# Minibinder variants against TsaE

The target is the tRNA threonylcarbamoyladenosine biosynthesis protein TsaE from Betaproteobacteria.

Target sequence: MNAPLATLAIELPDAAATDALGARFAAVLRAPLHLQLHGDLGAGKTSFIRATLRALGHTGPVRSPTYAIVEGYSLAPALRASENDSRIAFYHFDFYRFNRDEDWLDAGLRDHFADNAVCAVEWPEQAGELLPPPDLALHLDYAGDGRHARLDAFSERGRECLNALASPAAA

Starting minibinder sequence: SPLLEMASEGGEIVLQLMIDEDGSNQVADFDLDDEEKEKVYKQALEVVEKSEELTEKQKKRFRTMLERLLKRLEENQ

Predicted starting complex, target first:
Amino acid sequence: MNAPLATLAIELPDAAATDALGARFAAVLRAPLHLQLHGDLGAGKTSFIRATLRALGHTGPVRSPTYAIVEGYSLAPALRASENDSRIAFYHFDFYRFNRDEDWLDAGLRDHFADNAVCAVEWPEQAGELLPPPDLALHLDYAGDGRHARLDAFSERGRECLNALASPAAA
Amino acid sequence: SPLLEMASEGGEIVLQLMIDEDGSNQVADFDLDDEEKEKVYKQALEVVEKSEELTEKQKKRFRTMLERLLKRLEENQ
């Protein structure tokens, strides 16, 4: 679509690196945010989301909601701007089995992209124009025996998140 | 801290190469169009290859990352 405002490329040599990236993302995460995840089956999309949710305090199982389309979580962000910061809604979407000929979900889908929400979307290409533009896109690709991650920012909100993630002080 | 930073004439950082605390190599770029990205990535490759501070393993890893970024630019053109 549009050229990204910023790009961050990272090596992921093993599953621990994916978990660490998820934890780093959780540490800088602020609502609202629309993250789209790209990559083949097994590339680590759900593992990244699980690690992010775990770092945000979720203790239960995390599975991709392939049948239900969306799963919601109520979480406290790691960074607080004030003592009265409200919890965020985290919505995990998986459109792998989605049938685009069924427009009945259109209005319901967009309601999830609220001011207090983070939306992490697997298989966004299956939903196409039903989705708002992303703030960030994560691409996970096989690279020899490991993976490469690439984050592209498409909005000022996305760029701020990417800058925080890339900064040495983000720890 | 970054192993390499490249800045515009105005002093704004446009490219960073670094190794994270967990040993992961990172390449980040900021506010570059595709033509500028191509120029900056190629310049970064030359700096990496000529570095006396990087090990051969580190050079190979950054080379792979930068070449992958360049390939993506070609595919988008």
């Amino acid at each position: 679509m549009n050229a990204p405002l910023a790009t961050l490329a990272i090596e992921l040599p093993d599953a621990a690196a994916t978990d660490a990236l998820g934890a780093r993302f959780a540490a800088v995460l602020r609502a609202p945010l629309h993250l789209q995840l790209h990559g083949d089956l097994g590339a680590g999309k759900t593992s990244f989301i699980r690690a992010t949710l775990r770092a945000l305090g979720h203790t239960g199982p995390v599975r991709s909601p392939t049948y239900a389309i969306v799963e919601g979580y109520s979480l406290a962000p790691a960074l607080r701007a004030s003592e009265n910061d409200s919890r965020i809604a985290f919505y995990h979407f998986d459109f792998y089995r989605f049938n685009r000929d069924e427009d009945w979900l259109d209005a319901g889908l967009r309601d999830h992209f609220a001011d207090n929400a983070v939306c992490a979307v697997e298989w966004p290409e299956q939903a196409g124009e039903l989705l708002p533009p992303p703030d960030l896109a994560l691409h996970l690709d096989y690279a020899g025996d490991g993976r490469h991650a690439r984050l592209d920012a498409f909005s000022e909100r996305g760029r701020e998140c990417l800058n925080a993630l890339a900064s040495p002080a983000a720890a | 801290s970054p192993l390499l930073e490249m800045a515009s004439e105005g002093g704004e950082i446009v490219l960073q190469l670094m190794i994270d605390e967990d040993g992961s190599n990172q390449v980040a770029d900021f506010d570059l169009d595709d033509e500028e990205k191509e120029k900056v990535y190629k310049q970064a490759l030359e700096v990496v290859e000529k570095s006396e501070e990087l090990t051969e393993k580190q050079k190979k890893r950054f080379r792979t990352m930068l070449e992958r970024l360049l390939k993506r630019l070609e595919e988008n053109q």

All structures and outcomes here are computed predictions, and none has been confirmed by experiment.

1. With Ser1→Thr and Phe30→Tyr, predicted binding to the target is impaired. In the starting design, which is the first template, binder Ser1 lies in a loop with no lasting target contact, while Phe30 on strand 3 rests against target Asn163. The variant cannot be placed reliably on the target, so its contacts offer no explanation, and neither mutation can be blamed alone. Both are dropped.

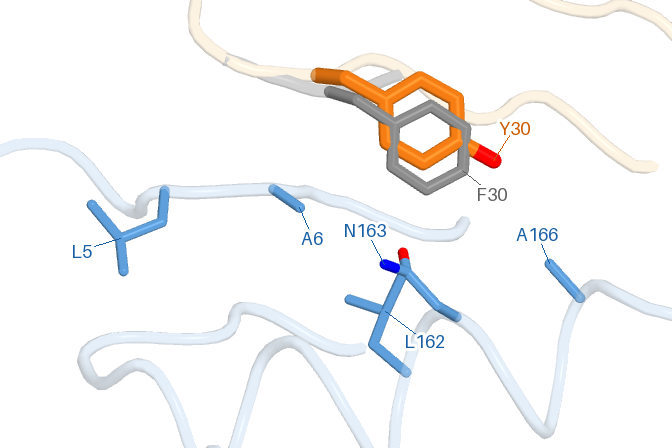
Phe30→Tyr, with the old side chain in gray, the new one in orange, and target Leu5, Ala6, Leu162, Asn163 and Ala166 in blue. Throughout, dashed lines are the polar contacts of just the one model drawn; a bond that most other predictions lack is treated as absent in the text.

2. The predicted outcome of Phe30→Asp with Arg68→His is a loss of binding. The first mutation replaces the aromatic ring lying against target Asn163 with a short, charged group. The second removes an arginine on binder helix 2 that forms a salt bridge with target Asp141 and leans on His148. Either change could be costly, but the modelled complex is too uncertain to tell them apart. The template is unchanged.

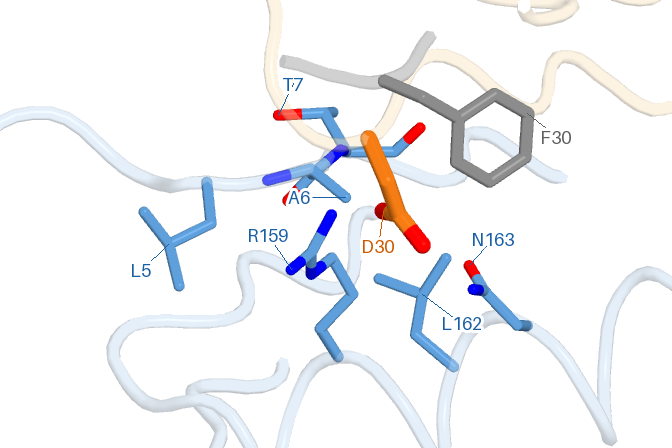
Phe30→Asp, overlaid on the template's pose, near target Leu5, Ala6, Thr7, Arg159, Leu162 and Asn163.

3. After Ser1→Trp and Ala28→Asp, modelled binding of the target deteriorates. Binder Ser1 has no steady partner in the template, whereas Ala28 on strand 3 sits against target Leu8. No dependable arrangement emerges for the variant. Pressing a carboxylate against a leucine is a plausible cause, since the charge would lose water without gaining a partner, although the tryptophan may also contribute. Neither mutation is kept.

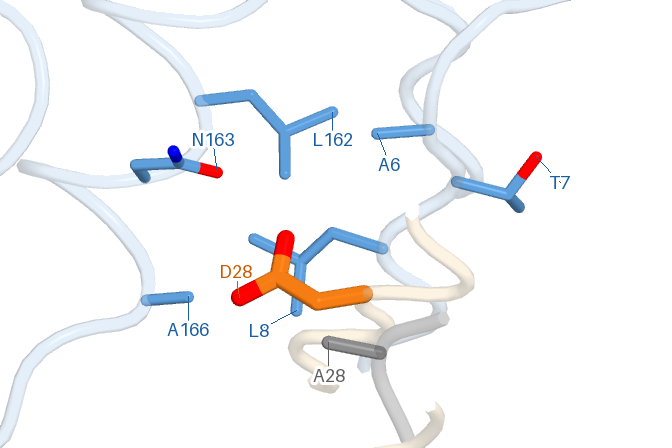
Ala28→Asp, overlaid on the template's pose, near target Ala6, Thr7, Leu8, Leu162, Asn163 and Ala166.

4. With Asp29→Ser, affinity for the target is expected to increase. Position 29 on binder strand 3 pairs with target Thr7 through a backbone hydrogen bond both before and after the change, and the neighboring binder Phe30 gains a contact with target Ala6. Serine is uncharged and generally suits a β-strand better than aspartate, so it may help this stretch settle against the target's strand. The variant becomes the template.

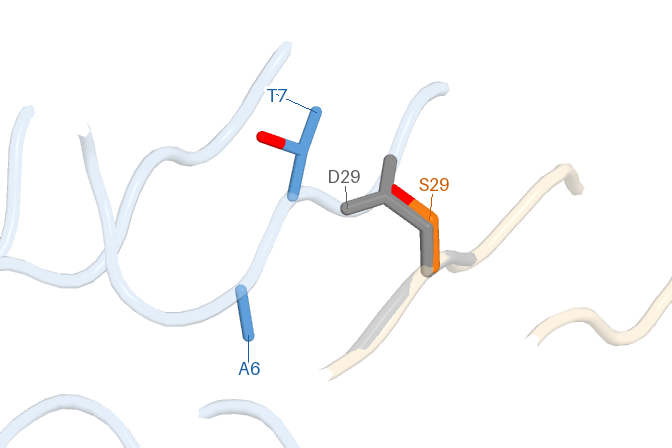
Asp29→Ser beside target Ala6 and Thr7.

5. Asn25→Leu is predicted to favor complex formation. Binder Asn25, early in strand 3, holds target Glu11 through a hydrogen bond between their backbones. Leucine keeps that bond and also lies against Glu11. A glutamate has a nonpolar stem beneath its charged tip, and covering that stem may account for the benefit. Leu25 is carried forward.

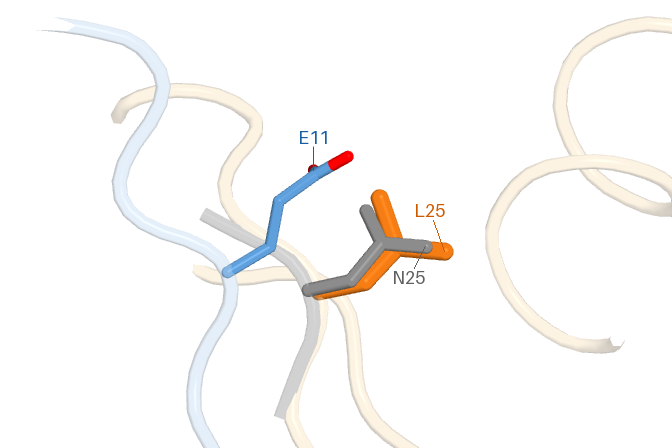
Asn25→Leu beside target Glu11.

6. For the variant carrying Phe30→Tyr and Arg61→Asn, the computed verdict is roughly neutral for binding. Binder Tyr30 rests on target Ala6, as the phenylalanine does. On helix 2, the salt bridge from Arg61 to target Glu11 gives way to a hydrogen bond from the shorter, uncharged asparagine. Binder Leu25 also loses its packing against Glu11, and binder Gln26 loses its hydrogen bond to target Arg24. This result alone cannot distinguish two harmless mutations from two that cancel. The template stays as it is.

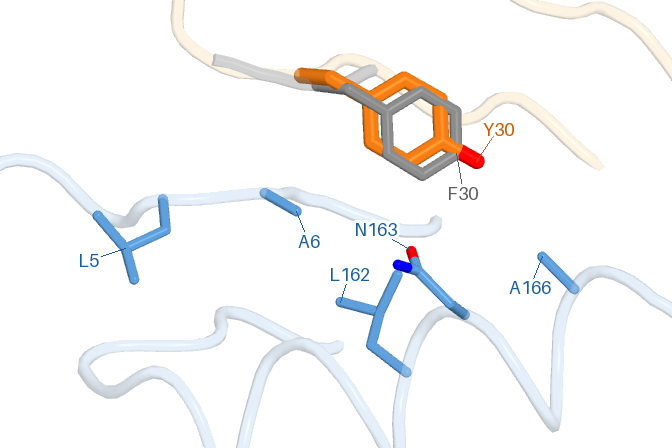
Phe30→Tyr among target Leu5, Ala6, Leu162, Asn163 and Ala166.

7. Under Phe30→Tyr alone, predicted binding to the target is improved. The ring still lies on target Ala6, and the contact changes occur elsewhere. Binder Arg68 gains a hydrogen bond to the backbone of target Tyr142, and binder Arg72 gains a salt bridge with target Asp141, while binder Asp20 and Gln26 lose their links to target Arg24. Comparison with variant 6 suggests that Arg61→Asn cancels the benefit of the tyrosine. The loss in variant 1 may reflect Thr1 or the earlier form of strand 3. Tyr30 enters the template.

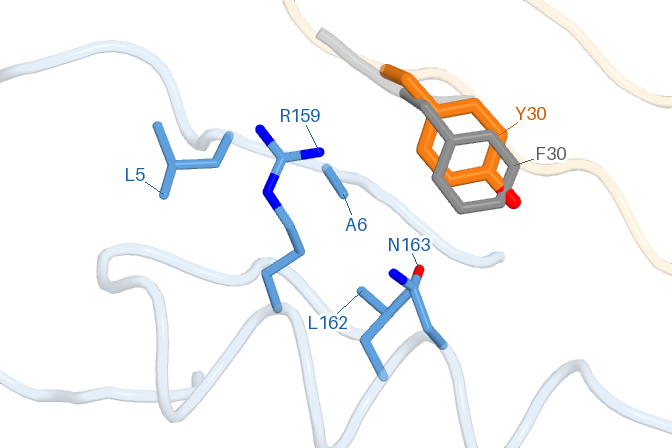
Phe30→Tyr among target Leu5, Ala6, Arg159, Leu162 and Asn163.

8. The computed outcome of Val27→Glu with Asp33→Val is a large loss of binding. In the template, binder Val27 occupies the middle of strand 3 and pairs with the backbone of target Ala9, while the loop residue Asp33 only grazes target Ala3. The prediction finds no trustworthy placement for the variant. Exchanging a strand-favoring, nonpolar valine for a charged residue may upset the center of the pairing, but the loop mutation cannot be ruled out. Both are discarded.

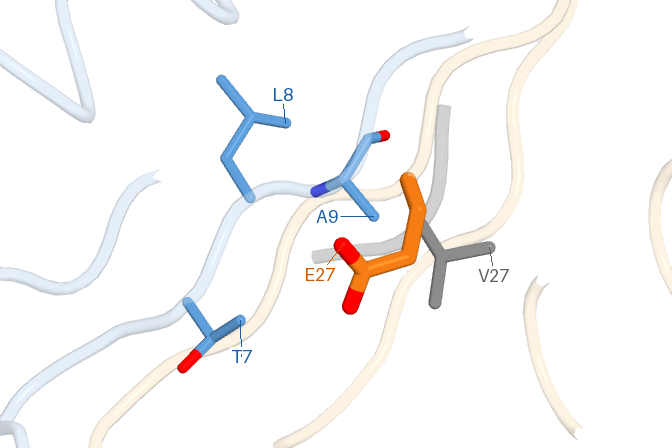
Val27→Glu, overlaid on the template's pose, beside target Thr7, Leu8 and Ala9.

9. After Ile19→Val and Gln26→Leu, modelled binding of the target improves. Position 26 on binder strand 3 sits against target Leu8 and Ile10 with either side chain, and leucine is probably a better match for these hydrophobic partners than a polar amide. On strand 2, Ile19 has no consistent target contact, and Val19 just brushes target Pro168. The adjacent binder Asp20 regains its salt bridge with target Arg24. The credit cannot be divided between the mutations, and both join the template.

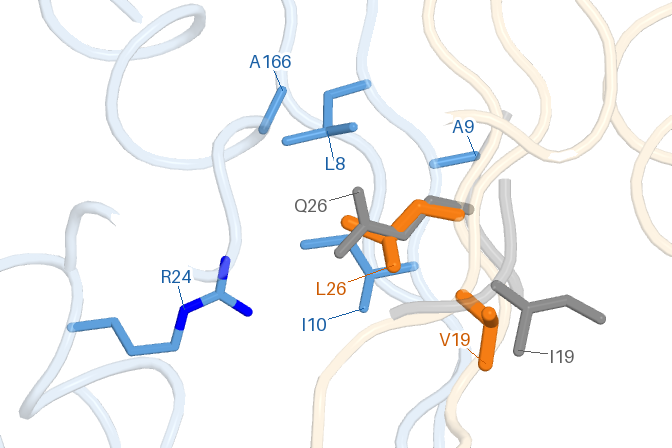
Gln26→Leu and Ile19→Val with target Leu8, Ala9, Ile10, Arg24 and Ala166.

10. With the reversion Tyr30→Phe, affinity for the target is expected to decrease. Either ring at this binder position rests against target Ala6, so the contacts do not explain the difference. The result does agree with variant 7: on two different templates, a change at this position alone shows a predicted preference for the ring bearing a hydroxyl. The template keeps Tyr30.

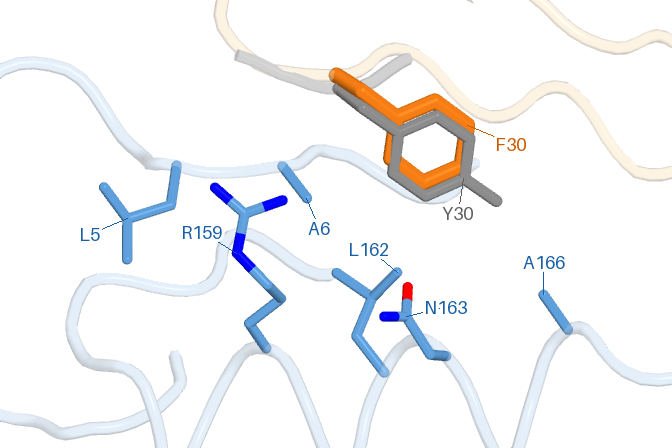
Tyr30→Phe among target Leu5, Ala6, Arg159, Leu162, Asn163 and Ala166.

11. Ser24→Ile together with Leu45→Ile is predicted to favor complex formation. At the start of binder strand 3, Ser24 hardly reaches target Glu11 and Pro13, whereas isoleucine fits against both. Position 45 on helix 1 makes no sustained target contact in either form. Added nonpolar contact from a branched, strand-favoring residue at 24 is the likelier explanation, though position 45 could act through the binder's own fold. Both mutations are carried forward.

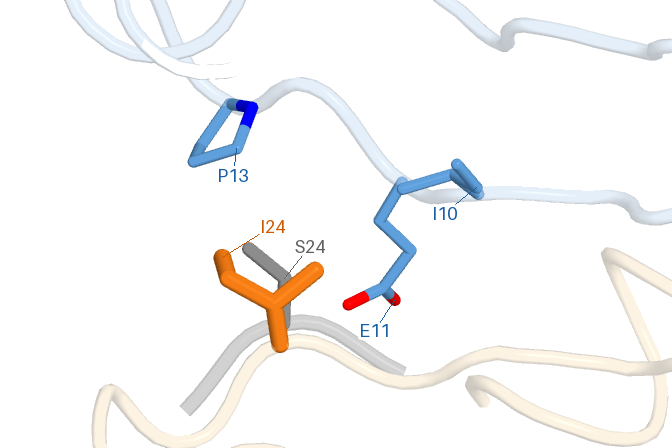
Ser24→Ile beside target Ile10, Glu11 and Pro13.

12. For Val27→Ile with Arg68→Asn, the computed verdict is stabilizing for binding. Binder Ile27 keeps the backbone pairing with target Ala9 and, like valine, is branched and hydrophobic. Binder Arg68 has a salt bridge with target Asp141, hydrogen bonds to target His148 and the Tyr142 backbone, and packing against His148, while Asn68 only skims Asp141 and His148. The contacts therefore do not account for the gain, but they suggest that even a well-connected arginine can be dispensable. The double variant becomes the template.

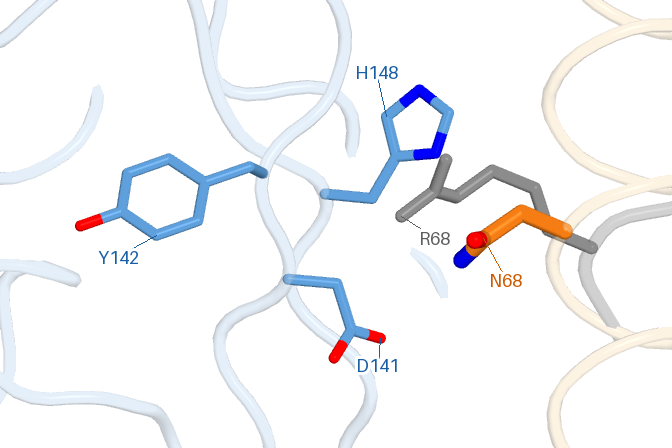
Arg68→Asn near target Asp141, Tyr142 and His148.

13. Under Arg61→His, predicted binding to the target is severely impaired. The histidine on binder helix 2 touches target Glu11 and forms a hydrogen bond with it, but the salt bridge is gone. Glu11 also loses its packing with binder Ile24 and a hydrogen bond between its side chain and the backbone of binder Leu25. Farther off, binder Arg72 no longer rests on target Arg150. Arginine's reach and charge may hold Glu11 where strand 3 can engage it, which also fits variant 6. Arg61 is retained.

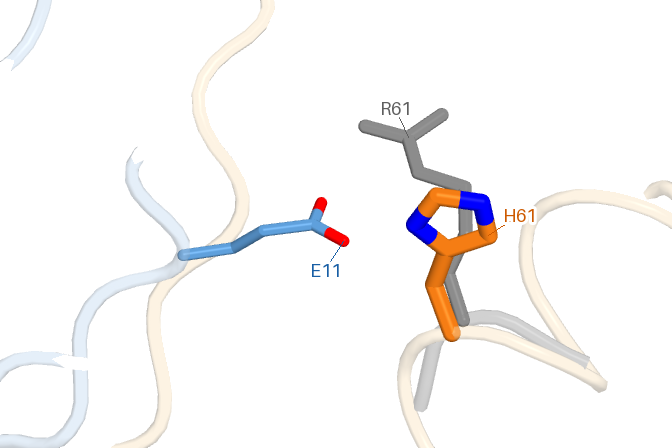
Arg61→His beside target Glu11.

14. The predicted outcome of Ile24→Asn with Leu69→Phe is a large loss of binding. Binder Asn24 trades close packing against target Glu11 and Pro13 for glancing contacts with those residues, Ile10 and Ala17. On binder helix 2, Phe69 keeps the leucine's contacts with target Ala9 and Arg150 and also reaches Thr7. Binder Arg72 moves from target Arg150 to His148, and binder Lys37 gains a salt bridge with target Asp152, but the binder's Leu25 backbone loses its bond to the Glu11 side chain. Weaker packing at 24, crowding at 69, or both may outweigh the new contacts. The template is unchanged.

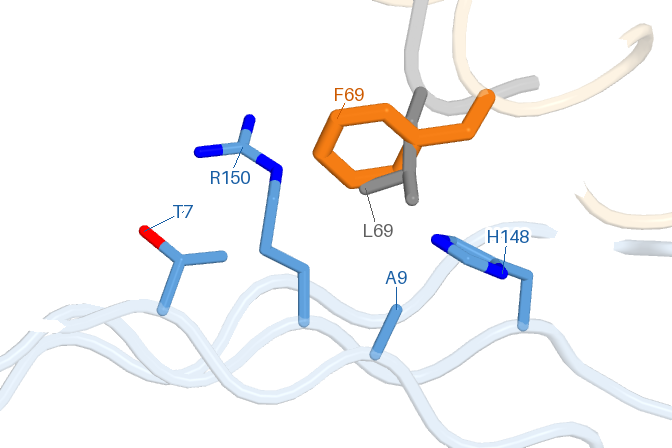
Leu69→Phe among target Thr7, Ala9, His148 and Arg150.

15. After Tyr41→His and Arg61→Lys, modelled binding of the target deteriorates sharply. Position 41 on binder helix 1 loses a faint contact with target Thr7. Binder Lys61 keeps a salt bridge with target Glu11 and lies against it, yet the binder shifts. Glu11 loses its packing with binder Ile24 and Leu25, along with its side-chain bond to the Leu25 backbone. Charge alone may be unable to replace arginine's broad, hydrogen-bonding guanidinium group, although His41 could share the blame. Neither mutation is kept.

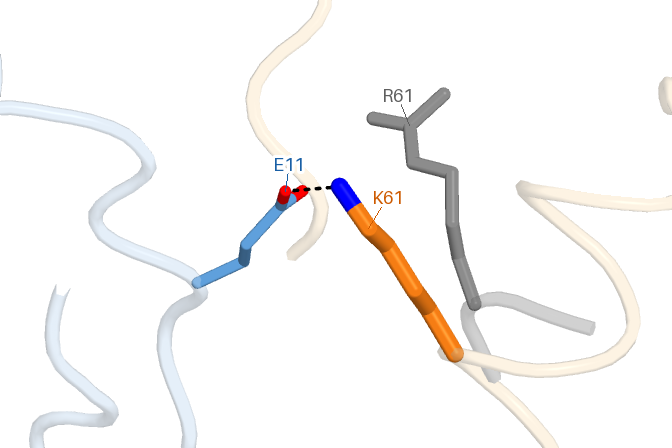
Arg61→Lys beside target Glu11.

16. With Ser29→His and Asn68→Ser, affinity for the target is expected to decrease. Binder His29 preserves the backbone pairing with target Thr7 and adds packing against it, but binder Lys37 loses its hydrogen bond to the same threonine. At binder position 68, light contact with target Asp141 and His148 dwindles to His148 alone. The histidine ring may displace the lysine, though the two mutations are not tested separately. The template stands.

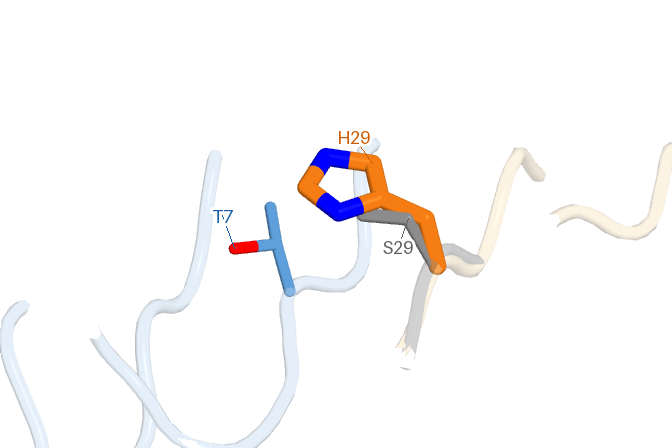
Ser29→His beside target Thr7.

The best design overall is variant 12, which has a confidently modelled interface and far better predicted binding than the starting design. It carries Ile19→Val, Ser24→Ile, Asn25→Leu, Gln26→Leu, Val27→Ile, Asp29→Ser, Phe30→Tyr, Leu45→Ile and Arg68→Asn.

Final sequence: SPLLEMASEGGEIVLQLMVDEDGILLIASYDLDDEEKEKVYKQAIEVVEKSEELTEKQKKRFRTMLENLLKRLEENQ

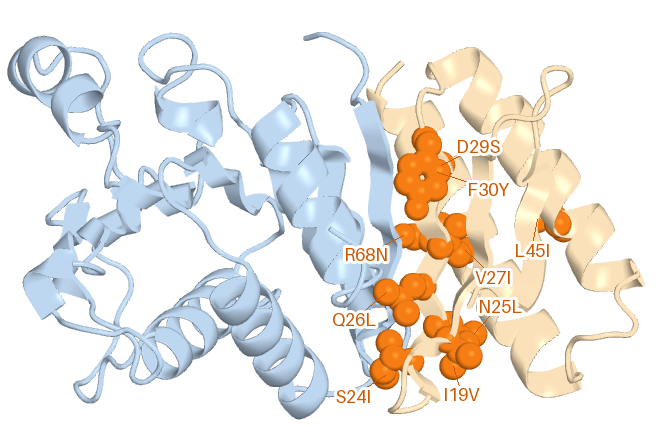
The final complex, with the target in pale blue, the binder in pale orange, and side chains that differ from the start as orange spheres.

Against this target, the predictions favor a binder that pairs strand to strand, with the backbone at binder positions 25, 27, 29 and 31 bonded to target Glu11, Ala9, Thr7 and Leu5, respectively. The preferred side chains from 24 to 27 are hydrophobic: Ile24 against target Glu11 and Pro13, Leu25 against Glu11, Leu26 against target Leu8 and Ile10, and a branched residue at 27. A small, neutral serine suits position 29, and tyrosine suits position 30, over target Ala6. The evidence is cleanest for Leu25, Ser29 and Tyr30, each tested alone.

On helix 2, the predictions strongly favor keeping arginine at 61 opposite target Glu11, while arginine at 68 is not required. The best design also covers target Ala9 with the nonpolar Met65 and Leu69, and bonds Lys37 to target Thr7. Its salt bridges run from binder Asp20, Asp31 and Arg72 to target Arg24, Arg159 and Asp141, respectively.

The clearest thing to avoid is disturbing the cluster of binder Ile24, Leu25 and Arg61 around target Glu11. On the weaker evidence of paired mutations, the predictions also disfavor acidic side chains at binder positions 27, 28 and 30, and bulky rings at 29 and 69.